Student: The target is an HNHc domain-containing protein from an uncultured Caudovirales phage, possibly just one domain of it.

Target sequence: MKRSTIRRTIKHKDPVTPGVRELVLKRDRGCIASRIGMPGLCGSQFGPSPYPTLEIDHVNNAGLGKRGPSTQENLVTLCGLHHRMKTEQGRIWRPKINDYLSELYSES

Starting nanobody, numbered sequentially along the chain: QVQLQESGGGLVQAGGSLRLSCAASGNLSRIILMGWYRQAPGKERELVASIIGRSLTNYADSVKGRFTISRDNAKNTVYLQMNSLKPEDTAVYYCAAEDLDVDVPYGLDGGNYDYWGQGTQVTVSS

This is the structural model for those sequences.
């Protein structure tokens, strides 16, 4: 595909920058599942593992096929297993993740 | 540095209640996550309850419905209300806190606390 019009190319990907990724990983210190009461051991998308993968999750989406902003206030660290759980049970876990983020960024 | 001081432990009969307190002092500006852990003789230390901010709580399955964690308005003191106590609750209870400004390597499950209290003994007799 050749060059898109400026209007089409401005439909934005909002990638997580390395700096923001590092901030989120250090903030969360790993998968946040245990902090918000998600059940089960950490792991990958294939099940529990003593060596879980860590993923950066966009907590709130902007609609079908779109991610919300790639800022630290909309990102959390989840292992592959718990990331899948959040995706499958979003009605349960998205509010709890948003409560976690709200507590982190609220004024004391 | 942050200092944590537990109080409220003691000896109580099964079915009784205790309220533990953990007072935090020092540079508290980045202390968001606090929790209670316990360690019984011959066992590993385990999470009892945690609180993020004022209201986001989490409990071990073994204490759900019996224990309540809460935090005062200034967020400097955390409480653990322990009801319907059982002999299996006998342990040293530790307060712990995470400081967001401490630069530690991130772990796999995010449960790495920076400050620990000295512990308070809770003994539940039959």
């Amino acid at each position: 595909m050749k060059r898109s019009t400026i209007r089409r190319t401005i439909k934005h990907k909002d990638p997580v920058t390395p700096g923001v990724r590092e901030l989120v990983l250090k903030r969360d210190r790993g998968c946040i599942a245990s902090r918000i009461g998600m059940p089960g051991l950490c792991g990958s998308q294939f099940g529990p593992s003593p060596y879980p993968t860590l993923e950066i999750d966009h907590v709130n989406n902007a609609g079908l096929g779109k991610r919300g902003p790639s800022t630290q206030e909309n990102l959390v660290t989840l292992c592959g297993l718990h990331h899948r759980m959040k995706t499958e049970q979003g009605r349960i876990w998205r509010p709890k993740i948003n409560d976690y983020l709200s507590e982190l960024y609220s004024e004391s | 540095q942050v200092q944590l001081q537990e109080s409220g432990g003691g000896l109580v009969q099964a079915g009784g209640s205790l309220r533990l307190s953990c007072a935090a002092s020092g540079n508290l500006s980045r202390i968001i996550l606090m929790g209670w852990y316990r360690q019984a003789p011959g066992k590993e230390r385990e999470l009892v309850a945690s609180i993020i901010g004022r209201s986001l709580t989490n409990y071990a399955d073994s204490v759900k419905g019996r224990f309540t964690i809460s935090r005062d308005n200034a967020k400097n003191t955390v409480y653990l209300q322990m009801n319907s106590l059982k002999p299996e609750d006998t342990a040293v209870y530790y307060c712990a806190a995470e400081d967001l400004d401490v630069d530690v390597p991130y772990g796999l499950d995010g449960g790495n606390y920076d400050y620990w209290g000295q512990g308070t003994q809770v003994t539940v007799s039959s």

Tutor: All structures and binding outcomes here are computed predictions, not measurements.

Student: What happens with L33F in the nanobody's CDR1 and G53T in CDR2?

Tutor: That candidate ranks worse, so the starting design remains the parent. L33 originally grazes the target's R35, and G53 its E103. Both replacements are bulkier and may crowd the interface, but without a reliable pose the cause is uncertain.

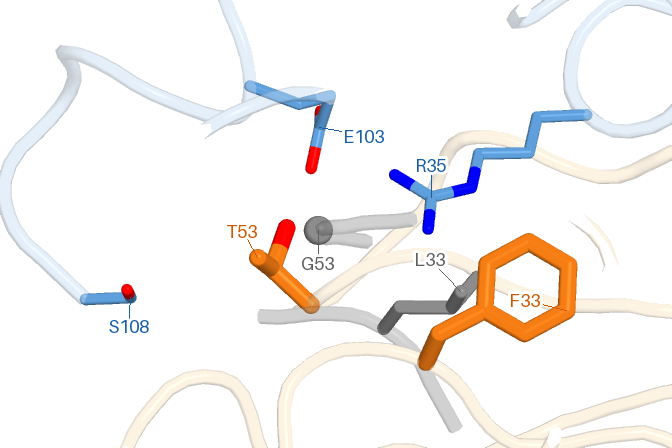
L33F and G53T beside target R35, E103 and S108, with old side chains gray, new ones orange and target residues blue. Dashes in these pictures mark polar contacts in a single prediction; a bond that most other predictions lack is treated as absent in the text.

Student: And E98I, in CDR3?

Tutor: It is expected to be a stronger binder and becomes the parent. Glutamate forms salt bridges with the target's R29 and R35; isoleucine gives these up but still packs against R29. Elsewhere, the binder gains packing through L56, N58 and L108 while losing some backbone hydrogen bonds. Arginine has a hydrocarbon stem, and nonpolar contact with it may be worth more here than pairing charges.

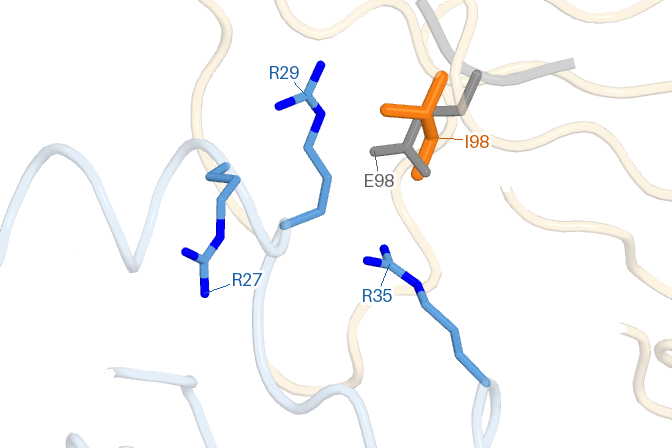
E98I with target R27, R29 and R35.

Student: How about G53E with L108E in CDR3?

Tutor: This pair ranks far worse and yields no dependable pose. In the parent, G53 lies near the target's acidic E103, while L108 rests on its P52 and L54 and hydrogen-bonds to C31, backbone to backbone. Charge repulsion, lost hydrophobic packing or both could be responsible.

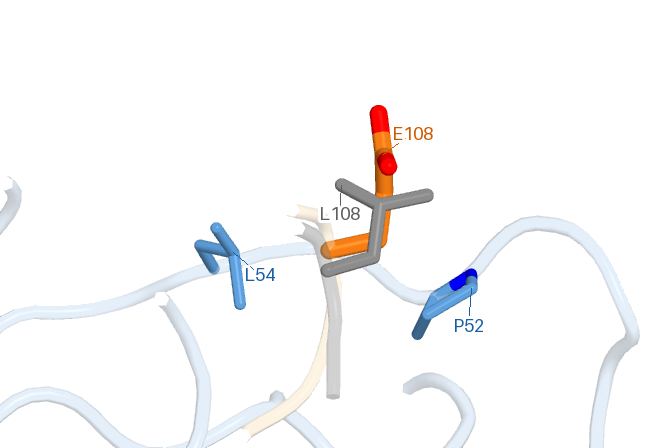
L108E with target P52 and L54.

Student: What do L33I and, in CDR3, V104T do?

Tutor: They are predicted to stabilize the complex, and both carry forward. I33 keeps leucine's contact with the target's R35 and also reaches its L104. The binder's T104, similar in shape to valine, still lies against R29. The added hydrophobic contact may help, though the binder's R54 loses a hydrogen bond and neither mutation appears alone.

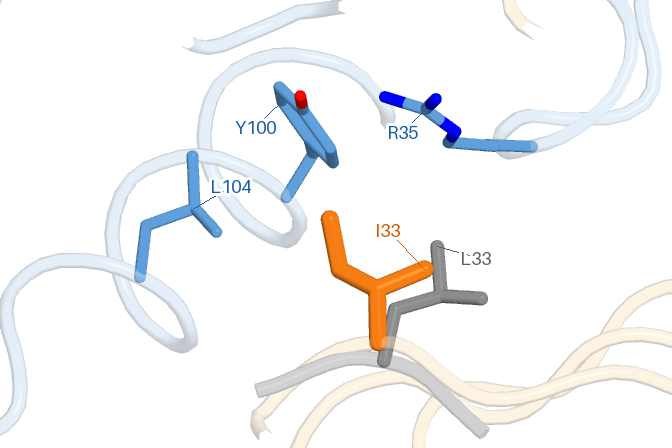
L33I with target R35, Y100 and L104.

Student: Suppose we combine S50Y in CDR2 with D109G in CDR3.

Tutor: A much weaker binder is expected, with no trustworthy pose. The parent's small S50 just brushes the target's S34 and R35, and D109 packs against its C42. Tyrosine may not fit, or glycine may loosen the loop.

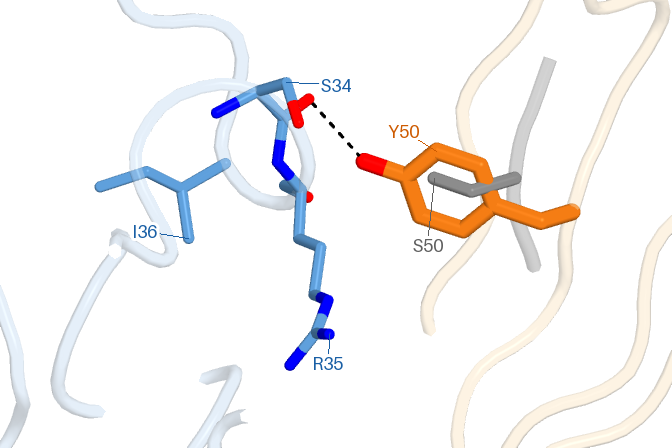
S50Y with target S34, R35 and I36.

Student: What about N58K in CDR2 and D103L in CDR3?

Tutor: The candidate ranks far worse, and its placement is unresolved. N58 normally hydrogen-bonds to the target's backbone at R35 and G37, which a long lysine may struggle to reproduce. Leucine cannot keep D103's salt bridge with the target's K26. Either change could matter.

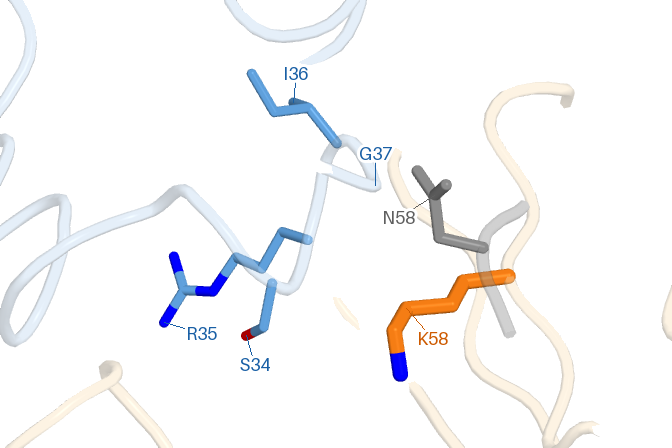
N58K with target S34, R35, I36 and G37.

Student: And D103Y together with D109N?

Tutor: These are predicted to destabilize the complex. Y103 still packs against the target's K26, but the salt bridge is gone. N109 only skims C31, S34 and C42, whereas aspartate sits against C42. Each removes a negative charge, plausibly a cost near this basic stretch of the target.

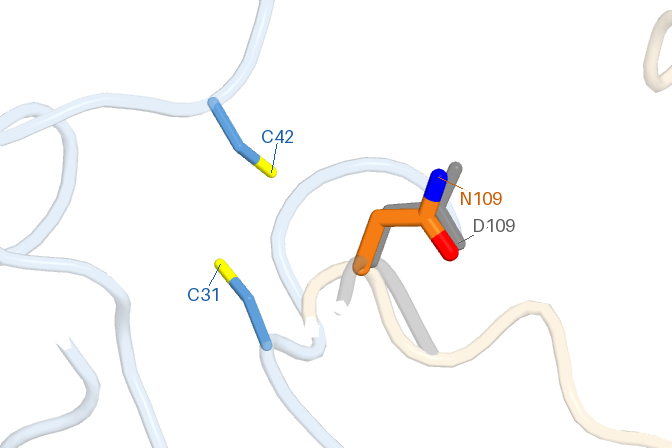
D109N with target C31 and C42.

Student: How do I33Y and I98Y fare?

Tutor: They rank far below the parent. Its I33 packs on the target's R35 and L104, and its I98 on R29. Aromatic rings may be too large for those spaces, though there is no reliable pose to show it.

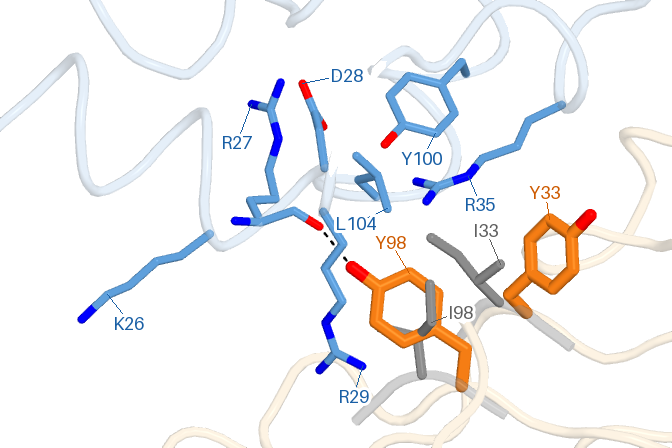
I98Y and I33Y with target K26, R27, D28, R29, R35, Y100 and L104.

Student: What comes of I52V in CDR2 with Y106P in CDR3?

Tutor: The prediction is a stronger binder, which becomes the new parent. V52 retains isoleucine's contacts with the target's R35, Y100 and E103. P106 keeps tyrosine's packing on L25 and R29 but no longer reaches K26 or L54. The binder's R54 and S55 gain hydrogen bonds to E103. Perhaps valine lets CDR2 settle, or proline stiffens CDR3; the credit cannot be divided.

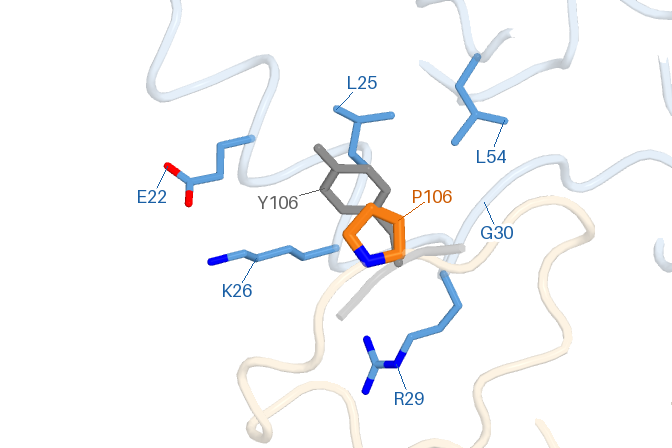
Y106P with target E22, L25, K26, R29, G30 and L54.

Student: What if we restore the glutamate with I98E?

Tutor: That is predicted to destabilize the complex greatly. The salt bridges to the target's R29 and R35 return, but this position's packing on R29 disappears, along with some packing by the binder's I33, V52 and N58. As a lone mutation, it isolates a preference for isoleucine. Stripping water from a charged group may cost more than the bridges repay.

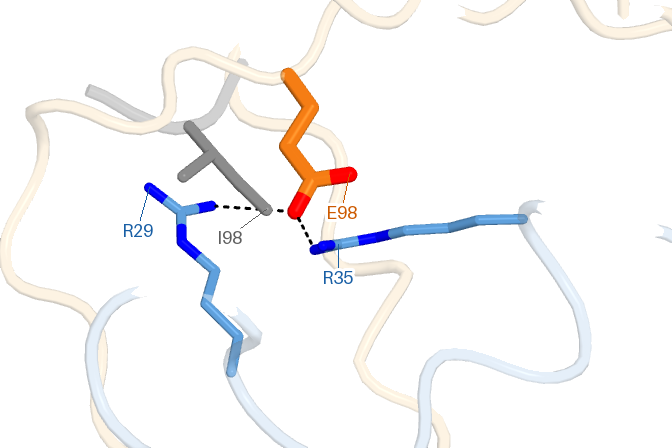
I98E with target R29 and R35.

Student: How about S55R in CDR2 and N112G in CDR3?

Tutor: The ranking is about the same, so the parent stays. R55 replaces serine's hydrogen bond to the target's E103 with a salt bridge, for no evident net gain. G112 preserves the hydrogen bond to R29, which uses the binder's backbone and so needs no side chain.

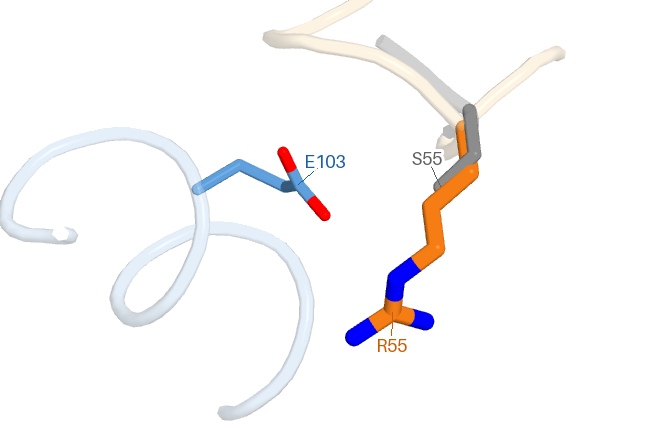
S55R with target E103.

Student: And S50Y paired with G107H in CDR3?

Tutor: This candidate is expected to be a far weaker binder. Y50 packs against the target's S34 and R35, which serine only grazes, and H107 retains glycine's backbone hydrogen bond to R29. However, the binder's V52 loses contact with R35, and N58 and N112 lose hydrogen bonds. The extra bulk may displace useful neighbors.

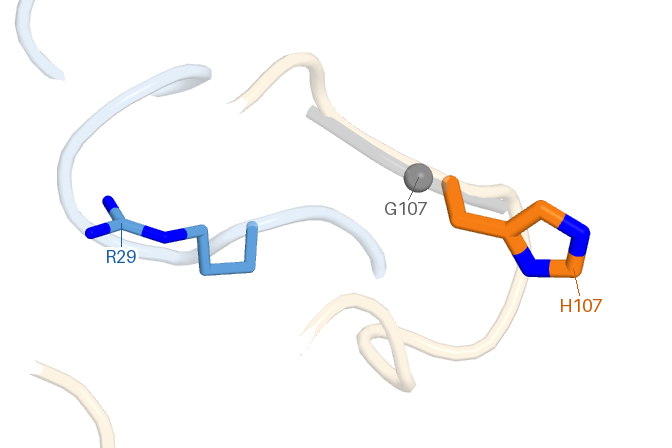
G107H with target R29.

Student: What does I98Q do by itself?

Tutor: It ranks far worse. Glutamine still packs on the target's R29 and adds a hydrogen bond to R35, but the binder's N58 shifts from the backbone of R35 and G37 to that of S34 and loses contact with I36. Since glutamine is neutral, charge alone seems not to explain glutamate's result; this site appears to prefer a nonpolar side chain.

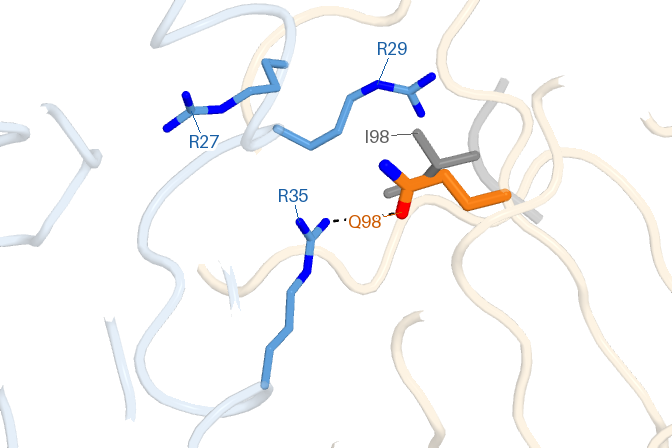
I98Q with target R27, R29 and R35.

Student: What about N112S and D114S, both in CDR3?

Tutor: Substantial destabilization is predicted. S112 loses the backbone hydrogen bond to the target's R29, and S114 offers R29 only a hydrogen bond in place of a salt bridge. The earlier candidate carrying N112G holds its rank, so I suspect the lost charge at 114, though that is not isolated.

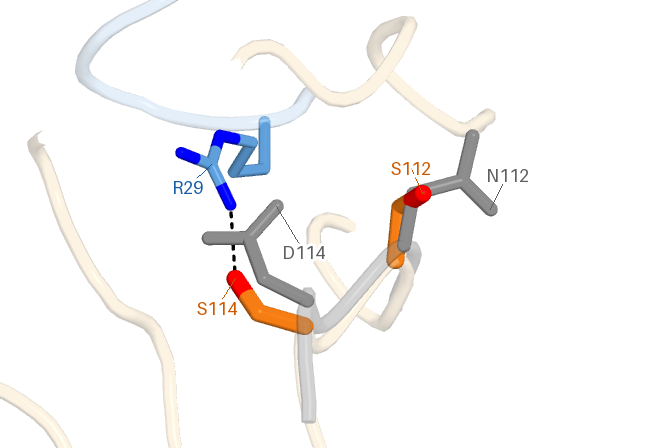
D114S and N112S with target R29.

Student: And S50K with I98P?

Tutor: They rank far worse, with no convincing pose. Lysine would put a positive charge where serine brushes the target's S34 and R35. Proline replaces the isoleucine lying against R29 and could distort the base of CDR3. Both explanations are tentative.

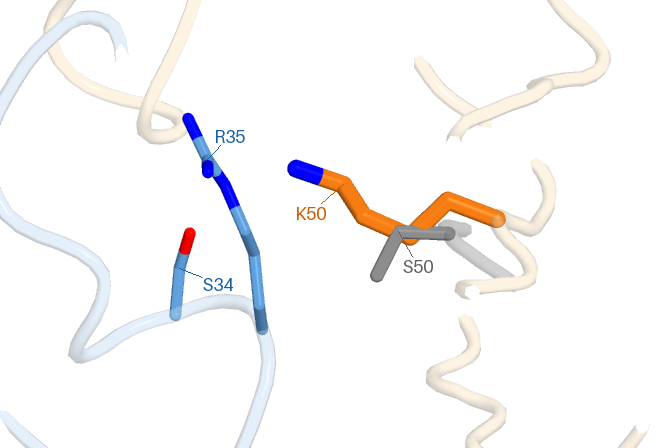
S50K with target S34 and R35.

Student: How does R30G in CDR1 fare with N58S?

Tutor: The pair ranks better and is kept. The binder's position 30 has no stable target contact before or after. S58 hydrogen-bonds to the target's backbone at S34 and G37, rather than R35 and G37, and still packs on R35, though not I36. The binder's L100 gains packing on R27, while N112 loses its hydrogen bond. These contacts do not clearly explain the improvement.

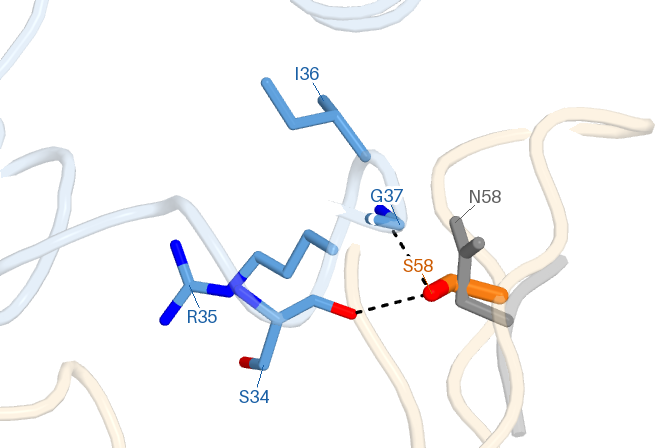
N58S with target S34, R35, I36 and G37.

Student: Which design is best overall?

Tutor: That last candidate, carrying R30G, L33I, I52V, N58S, E98I, V104T and Y106P. It ranks far better than the start, and its interface is predicted with confidence.

Final sequence: QVQLQESGGGLVQAGGSLRLSCAASGNLSGIIIMGWYRQAPGKERELVASIVGRSLTSYADSVKGRFTISRDNAKNTVYLQMNSLKPEDTAVYYCAAIDLDVDTPPGLDGGNYDYWGQGTQVTVSS

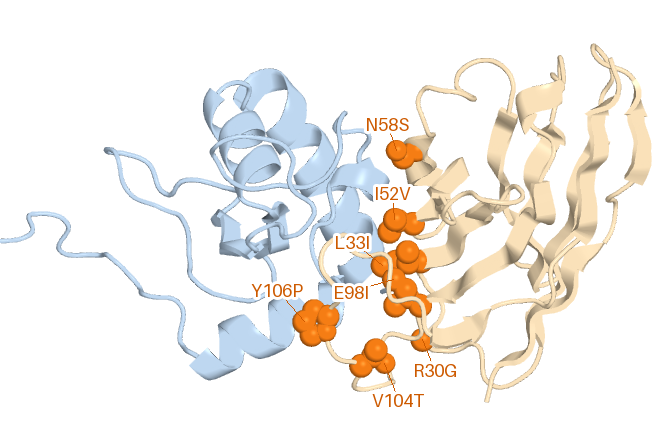
The whole final complex, with the target pale blue, the binder pale orange and side chains that differ from the start as orange spheres.

Student: So what does this target want from a binder?

Tutor: The predictions favor a CDR3 that wraps the target's R29, with packing from I98, T104 and P106, backbone hydrogen bonds from D99, G107 and G110, and a salt bridge from D114. The clearest preference is for isoleucine over glutamate or glutamine at 98. They also support keeping the binder's D103 against K26, L108 against P52 and D109 against C42.

Around the target's R35 and its helix bearing Y100, E103 and L104, they favor aliphatic residues at binder positions 33, 52 and 56, a small polar residue at 58 to reach the target's backbone, and a hydrogen-bond donor at 55 for E103.

They argue against aromatics at binder positions 33 and 98, larger residues at 50, 53 and 107, and losing the acids at 103, 109 and 114, although that evidence comes from paired mutations. Above all, a new salt bridge is not automatically a predicted gain, even beside these arginines.